The target is low molecular weight phosphotyrosine protein phosphatase 2 (primo-2) from Drosophila melanogaster.

Target sequence: MGKRSQKSSVLMVCVGNLCRSPIAEAVMRDLVARAGLQGEWHVESAGIEDWHSGHQPDERALNVLARHNIEYNGKARVLAPEDFLEFDYIFAMDLSNLAALRRMAPKGTTAKLLILGNFGLKPDERIIEDPYYDIGEASFEEIYRQCSIACRNFLKQARLKQIM

Starting binder, a 120-residue nanobody: EVQLVESGGGLVQPGGSLTLSCAASGSTFSIYALAWYRQAPGKKRELVAGITSGGRTVYMDSVKGRFTISRDNAKNSVYLQMNSLRAEDTAVYYCAAHTWYEPYGRLDYWGQGTLVTVSS

Co-folded model of the target and the binder:
Amino acid sequence: MGKRSQKSSVLMVCVGNLCRSPIAEAVMRDLVARAGLQGEWHVESAGIEDWHSGHQPDERALNVLARHNIEYNGKARVLAPEDFLEFDYIFAMDLSNLAALRRMAPKGTTAKLLILGNFGLKPDERIIEDPYYDIGEASFEEIYRQCSIACRNFLKQARLKQIM
Amino acid sequence: EVQLVESGGGLVQPGGSLTLSCAASGSTFSIYALAWYRQAPGKKRELVAGITSGGRTVYMDSVKGRFTISRDNAKNSVYLQMNSLRAEDTAVYYCAAHTWYEPYGRLDYWGQGTLVTVSS
């Protein structure tokens, strides 16, 4: 069964769906809402590994989002083969994520597999680094900044139909 | 509920080697992400190396190629092999275990630390 929605669809992916991809999802969804595009865009996130399916995000991610007035109620889920056929864009946070996506992609994959940070970030900031082992919230705030720039740039390009 | 005990610290000359060990009691290590952090006097505690429950590793740039993290789930232990030691590696080294527990979210356990001094 193919897609039933006319919406453009975005899946944000990191390893565990606890730290980076929930921030990216929340930021993208907030940008879509502020632009009045909720009827045209669908946004989710998922993890490469299923270690934490059903868990809320890392508290530090939720705290950063709350400081920027973004509420997030999503739970971690694992990436499924169907996602590669149902989403238009699947975003990796880093090169390891992208490599995993390419290995997992089934024959007939229609999704574009992209690095989120390639949209508008300077070359030395394009990798959105895994903050799991970091102490405190500073790296989560940096991830929020990176996601804000990248999601805004991507949305602009997508609306001008310039995504390759 | 998980207790972590580091060992293997000490005085070593520049260029020398040292192996840090961390043993856990109270729980099976296999579900934890494990890491070594260090804190030099006057500095913030920083990640040195980490290893996921699935075995993927991460290293801070200044130790890549010199330090190796490994785990032995049967012995509930994590190790840090430190080679080609430099004066700037002098710090208290801490073992940490990170896990996710459904009703409480993320849980972090810390050891008490072991001192490594690199001095000529």
């Amino acid at each position: 069964m193919g897609k039933r929605s006319q919406k453009s669809s975005v899946l944000m992916v990191c390893v565990g769906n606890l730290c980076r991809s929930p921030i990216a999802e929340a930021v993208m969804r907030d940008l879509v809402a502020r632009a009045g595009l909720q009827g045209e865009w669908h946004v989710e996130s998922a993890g490469i590994e299923d270690w934490h399916s059903g868990h809320q995000p890392d508290e530090r991610a939720l705290n950063v989002l709350a400081r920027h007035n973004i509420e997030y109620n999503g739970k971690a889920r694992v990436l499924a083969p169907e996602d590669f056929l149902e989403f238009d864009y699947i975003f990796a946070m880093d090169l390891s994520n992208l490599a995993a996506l390419r290995r997992m992609a089934p024959k007939g994959t229609t999704a574009k597999l992209l690095i989120l940070g390639n949209f508008g970030l300077k070359p030395d900031e394009r990798i959105i680094e895994d903050p799991y082992y970091d102490i405190g919230e500073a790296s989560f705030e940096e991830i929020y900044r990176q996601c804000s720039i990248a999601c805004r740039n991507f949305l602009k390009q997508a609306r001008l139909k310039q995504i390759m | 509920e998980v207790q972590l005990v580091e060992s293997g610290g000490g005085l070593v000359q520049p260029g020398g080697s040292l192996t840090l060990s961390c043993a856990a009691s109270g729980s099976t290590f296999s579900i934890y992400a494990l890491a070594w952090y260090r804190q030099a006097p006057g500095k913030k505690r920083e990640l040195v190396a980490g290893i996921t429950s699935g075995g993927r590793t991460v290293y801070m740039d200044s130790v890549k190629g010199r330090f190796t993290i490994s785990r032995d789930n049967a012995k509930n232990s994590v190790y840090l092999q430190m080679n080609s030691l430099r004066a700037e590696d002098t710090a208290v080294y801490y073992c940490a275990a990170h896990t996710w527990y459904e009703p409480y979210g993320r849980l972090d356990y810390w050891g008490q630390g072991t001192l490594v001094t690199v001095s000529s």

The site lies mostly in the target's loops and includes aromatic Trp51, Tyr132 and Tyr133 and acidic Glu49, Asp58 and Asp130. Numbering runs sequentially along each chain, not by an antibody scheme. All structures and changes in binding are computed, not measured. Each round makes replacements in the parent sequence, meaning the best binder so far.

Problem 1. The starting binder has no reliable placement on the target, so the contacts of its CDR3 Tyr101 are unknown. What does p.Tyr101Ser do to its affinity?

Solution. Nothing meaningful; predicted affinity stays equally poor. Trading the ring for a small hydroxyl side chain leaves the placement unresolved, and the parent sequence stands.

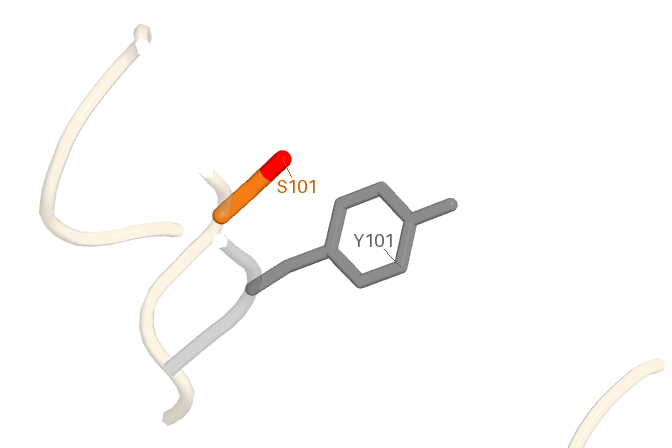
The p.Tyr101Ser replacement, old side chain gray and new orange, with no target residue (blue in other close-ups) near enough to draw. The close-ups each come from a single predicted structure, whose polar contacts are dashed; a bond that most other predictions lack is treated as absent in the text.

Problem 2. Binder Ile31, in CDR1, also has no known partners. Does the p.Ile31Arg + p.Tyr101Ser variant lose affinity?

Solution. No, predicted affinity stays at the same low level. No dependable interface emerges, and neither replacement is kept.

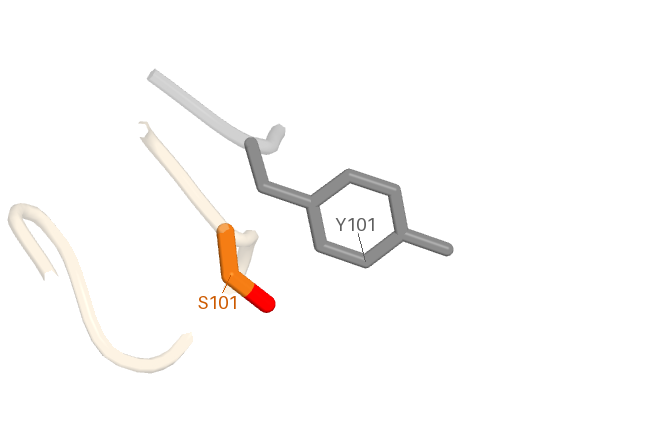
The p.Tyr101Ser replacement, with no target residue close enough to show.

Problem 3. Binder Val58 (CDR2) and Trp100 (CDR3) are hydrophobic, with contacts undetermined. Would p.Val58Met + p.Trp100Asn be a step backward?

Solution. No, the prediction is more like standing still. The binder remains unplaced, and the pair is dropped.

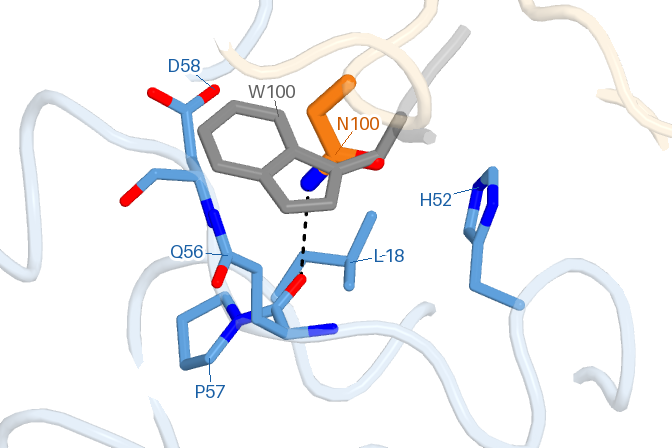
The p.Trp100Asn replacement, old binder overlaid on the new pose, with target Leu18, His52, Gln56, Pro57 and Asp58.

Problem 4. Statement: p.Ile31Arg alone, putting a charge at a CDR1 position with no established contacts, would impair recognition of the target. True?

Solution. Not true; predicted recognition stays just as poor. Arg31 brings no benefit with or without Ser101, so the parent sequence is unchanged.

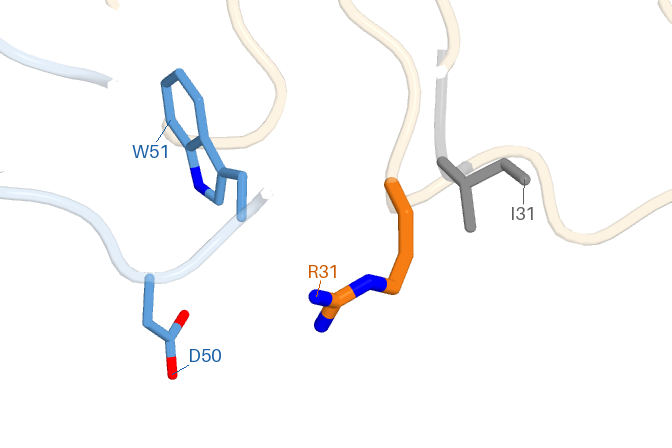
The p.Ile31Arg replacement with target Asp50 and Trp51.

Problem 5. Neither Val58 nor Tyr101 of the binder has a defined partner. Does p.Val58Arg + p.Tyr101Ser enhance binding?

Solution. Yes, it enhances predicted binding and becomes the parent sequence. Since Ser101 alone does nothing, Arg58 probably matters, by itself or in combination. A positive charge may suit this acidic site, but the placement is still too uncertain for contacts to explain the gain.

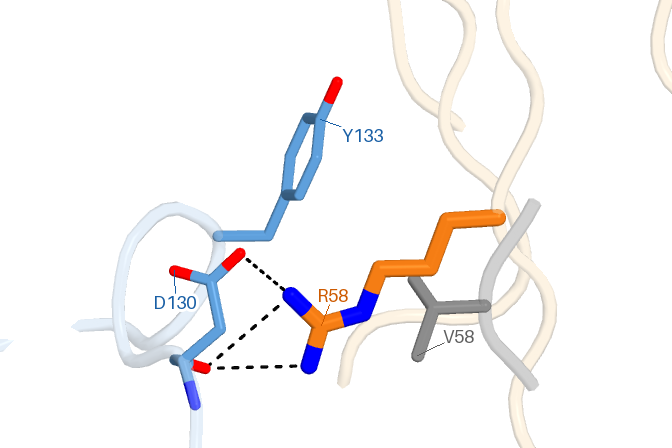
The p.Val58Arg replacement with target Asp130 and Tyr133.

Problem 6. The contacts of the binder's CDR1 remain unresolved. If we introduce p.Ile31Ser + p.Tyr32Asn + p.Ala33Tyr there, should we expect improvement?

Solution. No, expect a decline; the set is discarded. Losing a ring at 32 or adding bulk at 33 could be responsible, but there is no trustworthy interface to check.

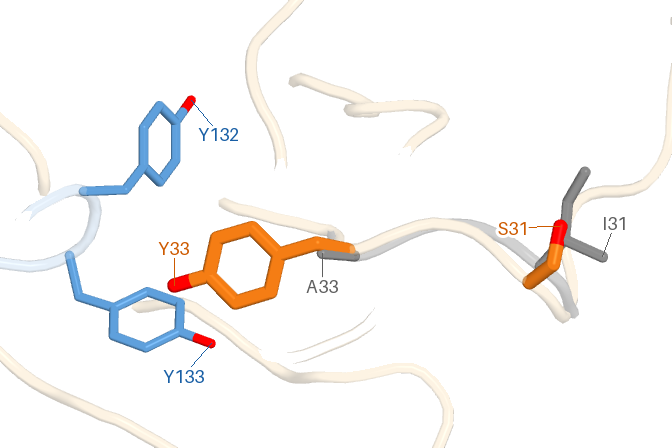
The p.Ala33Tyr and p.Ile31Ser replacements, old binder overlaid on the new pose, with target Tyr132 and Tyr133.

Problem 7. Binder Gly105, in CDR3, has no assignable contacts. What does p.Gly105Ser do to affinity?

Solution. It lowers predicted affinity, so glycine stays. Contacts offer no explanation, though the loop may need a backbone conformation that glycine adopts more easily.

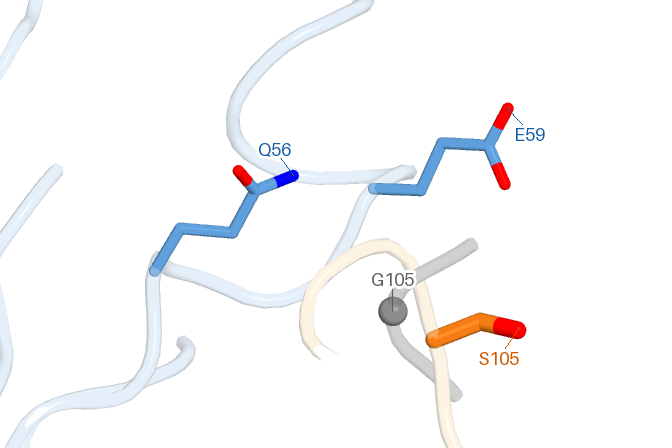
The p.Gly105Ser replacement with target Gln56 and Glu59.

Problem 8. What binder Leu34 (CDR1) and Glu102 (CDR3) touch is unknown. Does the p.Leu34Phe + p.Glu102Tyr variant lose affinity?

Solution. Yes, predicted affinity is lost, and the parent sequence stands. Either new ring might fit badly, but the unsettled placement leaves the cause open.

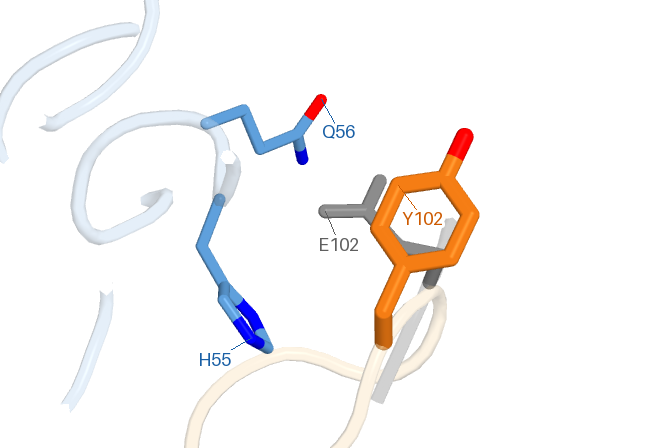
The p.Glu102Tyr replacement with target His55 and Gln56.

Problem 9. Binder Ile31 (CDR1), Ser53 (CDR2) and Tyr104 (CDR3) have no established partners. Would p.Ile31Leu + p.Ser53Tyr + p.Tyr104Gln be a step backward?

Solution. No, it is a large predicted step forward, and all three enter the parent sequence. The binder now has a well-defined placement: Tyr53 rests against target Trp51, Leu31 grazes the same residue, and Gln104 brushes target Gln56. Aromatic packing on Trp51 may help settle the binder, though no replacement is tested alone.

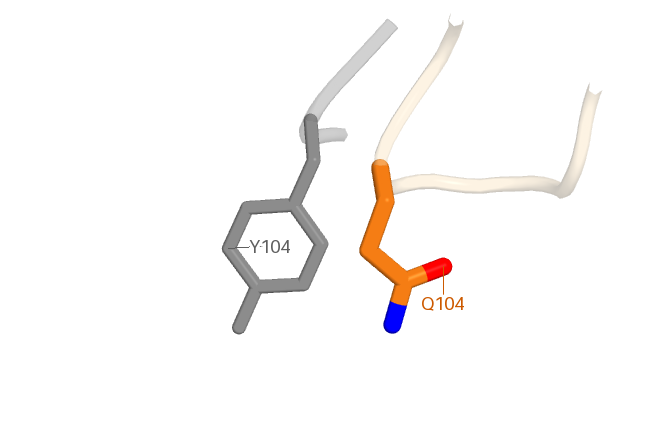
The p.Tyr104Gln replacement, with no target residue within drawing range.

Problem 10. In the binder's CDR2, Gly50 grazes target Tyr133, while Arg56 lies against target Val15 and forms a salt bridge with Glu49. CDR3 Thr99 brushes target Tyr132. Statement: p.Gly50Ile + p.Arg56Ile + p.Thr99Phe would impair recognition. True?

Solution. True, predicted recognition is severely impaired, and the set is rejected. The binder loses its defined placement. Added bulk may crowd the two target tyrosines, and isoleucine cannot form the salt bridge, but these effects cannot be separated.

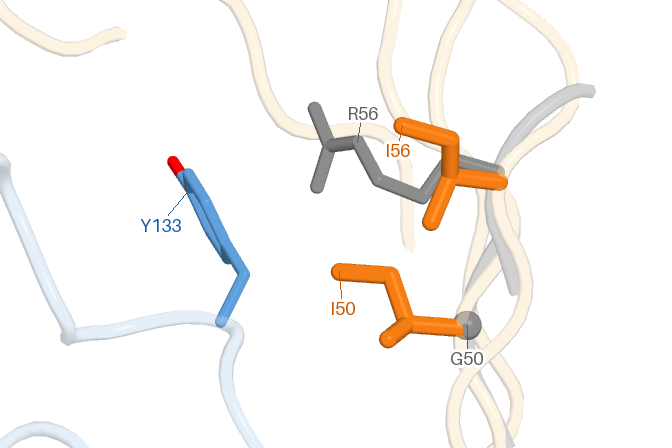
The p.Arg56Ile and p.Gly50Ile replacements, old binder overlaid on the new pose, with target Tyr133.

Problem 11. Binder Ser30 (CDR1) and Gln104 lightly touch target Trp51 and Gln56, respectively. Binder Arg58 packs against target Asp130 and Tyr133, with a salt bridge to Asp130 and a hydrogen bond to its backbone. Does p.Ser30Arg + p.Arg58Lys + p.Gln104Ser enhance binding?

Solution. No, predicted binding is essentially unaltered, and the parent sequence stays. Arg30 only grazes Trp51, and Ser104 has no steady contact. Lys58 keeps the hydrogen bond and Tyr133 packing but loses the salt bridge. Binder Trp100 takes over from Tyr53 against Trp51, and binder Arg56 gains a hydrogen bond to target Ser96, so gains and losses may cancel.

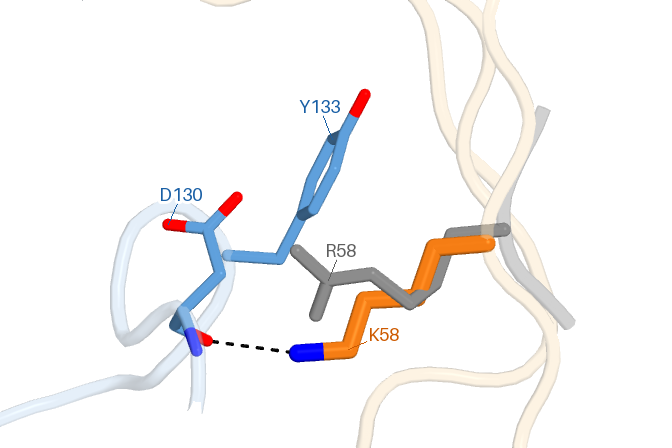
The p.Arg58Lys replacement with target Asp130 and Tyr133.

Problem 12. Binder Phe29, in CDR1, makes glancing contact with target Trp51. If we introduce p.Phe29Val, should we expect improvement?

Solution. No, expect no meaningful change; Phe29 stays. Val29 has no stable target contact, and binder Tyr53 stops packing against Trp51. Binder Arg106 now meets target Asp58, perhaps compensating.

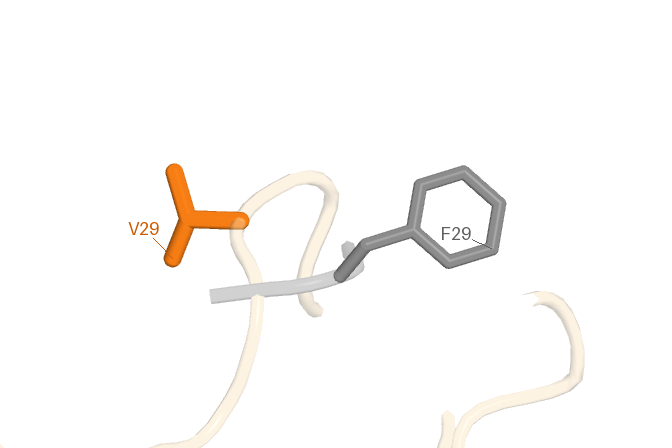
The p.Phe29Val replacement, old binder overlaid on the new pose, with no target residue near enough to draw.

Problem 13. Binder Ser30 and Leu31 both skim target Trp51. What does p.Ser30Arg + p.Leu31Ile do to affinity?

Solution. It raises predicted affinity, and both enter the parent sequence. Arg30 now packs against Trp51, while the restored Ile31 touches it only lightly. Arginine's long chain and flat, charged tip plausibly suit an indole ring. However, Arg30 brings no net gain in round 11, so Ile31 or the wider context may matter too.

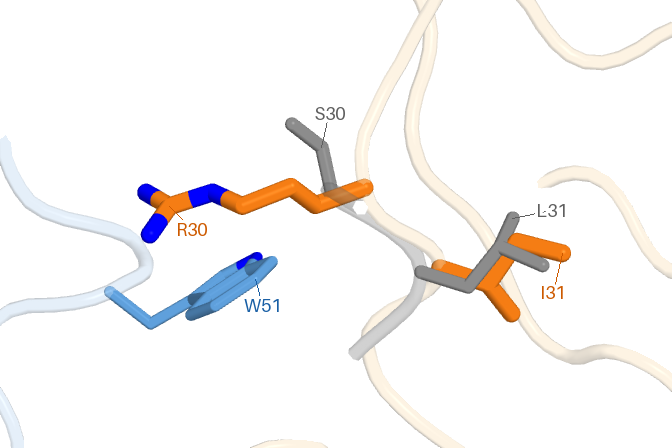
The p.Ser30Arg and p.Leu31Ile replacements with target Trp51.

Problem 14. Binder Arg56 forms a salt bridge with target Glu49. In CDR3, Gln104 brushes target Gln56, and Leu107 has no steady contact. Does the p.Arg56Tyr + p.Gln104Ser + p.Leu107Lys variant lose affinity?

Solution. Yes, predicted affinity falls, and the set is dropped. Tyr56 lies against target Val15, Ile48 and Glu49, while Ser104 and Lys107 make no lasting contact. Binder Thr52 gains a hydrogen bond to Glu49 and binder Arg58 a salt bridge to target Asp134, but binder Trp110 loses its packing against target Ile135. Removing the positive charge beside Glu49 may contribute, though this round does not isolate it.

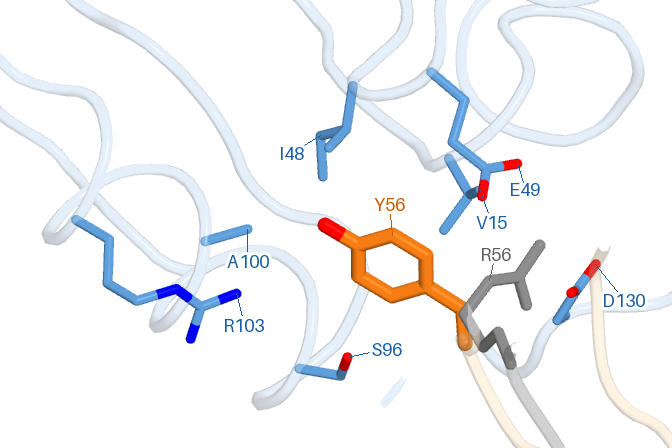
The p.Arg56Tyr replacement with target residues including Val15, Ile48 and Glu49.

Problem 15. In the parent sequence, Arg56 still pairs with target Glu49. Would p.Arg56Lys be a step backward?

Solution. No, predicted binding more or less stands still, and arginine is retained. Lys56 only skims target Val15, Glu49 and Ser96. A nearby positive charge may therefore be enough, without a fixed salt bridge.

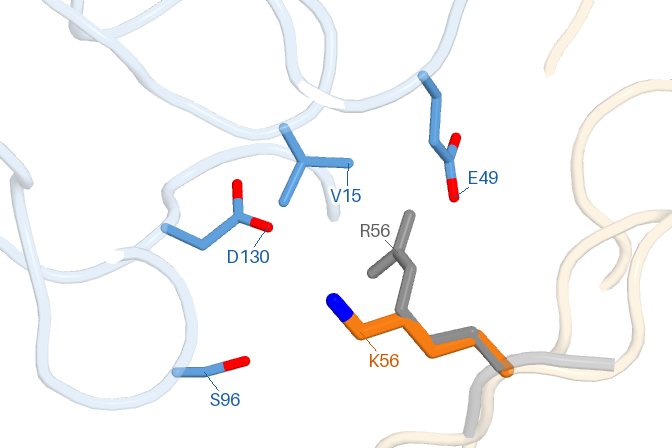
The p.Arg56Lys replacement with target Val15, Glu49, Ser96 and Asp130.

The best design comes from round 13 and carries p.Ser30Arg + p.Ser53Tyr + p.Val58Arg + p.Tyr101Ser + p.Tyr104Gln. Its interface is confidently modelled, and it is predicted to bind far better than the start.

Final sequence: EVQLVESGGGLVQPGGSLTLSCAASGSTFRIYALAWYRQAPGKKRELVAGITYGGRTRYMDSVKGRFTISRDNAKNSVYLQMNSLRAEDTAVYYCAAHTWSEPQGRLDYWGQGTLVTVSS

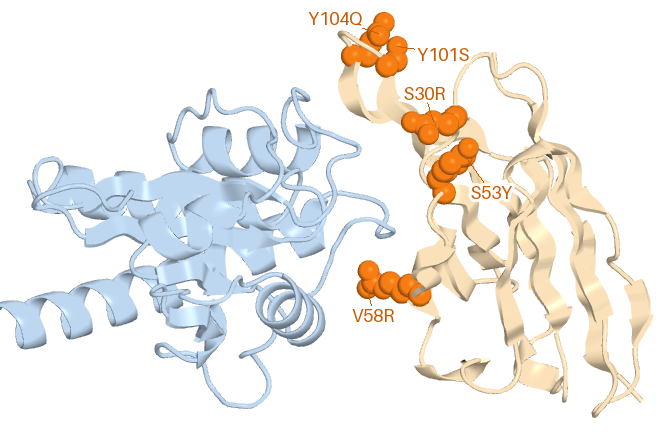
The final complex, target pale blue and binder pale orange, with side chains that differ from the start as orange spheres.

The predictions favor a binder that surrounds the target's aromatic residues. Target Trp51 takes long or aromatic side chains: binder Arg30, Tyr32 and Tyr53. Target Tyr132 meets binder Tyr32, His98 and Arg106, while target Tyr133 sits against small Ala33 and Ala35, along with Leu47, Arg58 and His98. The binder's Trp100 covers target His55, and its framework Tyr37, Arg45 and Trp110 cover target Ile135.

They also favor positive side chains near the target's acids: binder 56 by Glu49, 58 by Asp130 and 106 by Asp58, although target Arg60 puts a like charge near the last. Lysine appears tolerated at 56 and 58.

The predictions argue against serine in place of binder Gly105. Less certainly, because these replacements occur only in combinations, they disfavor added bulk at 33, 50 and 99, rings at 34 and 102, and losing either Tyr32 or the positive charge at 56.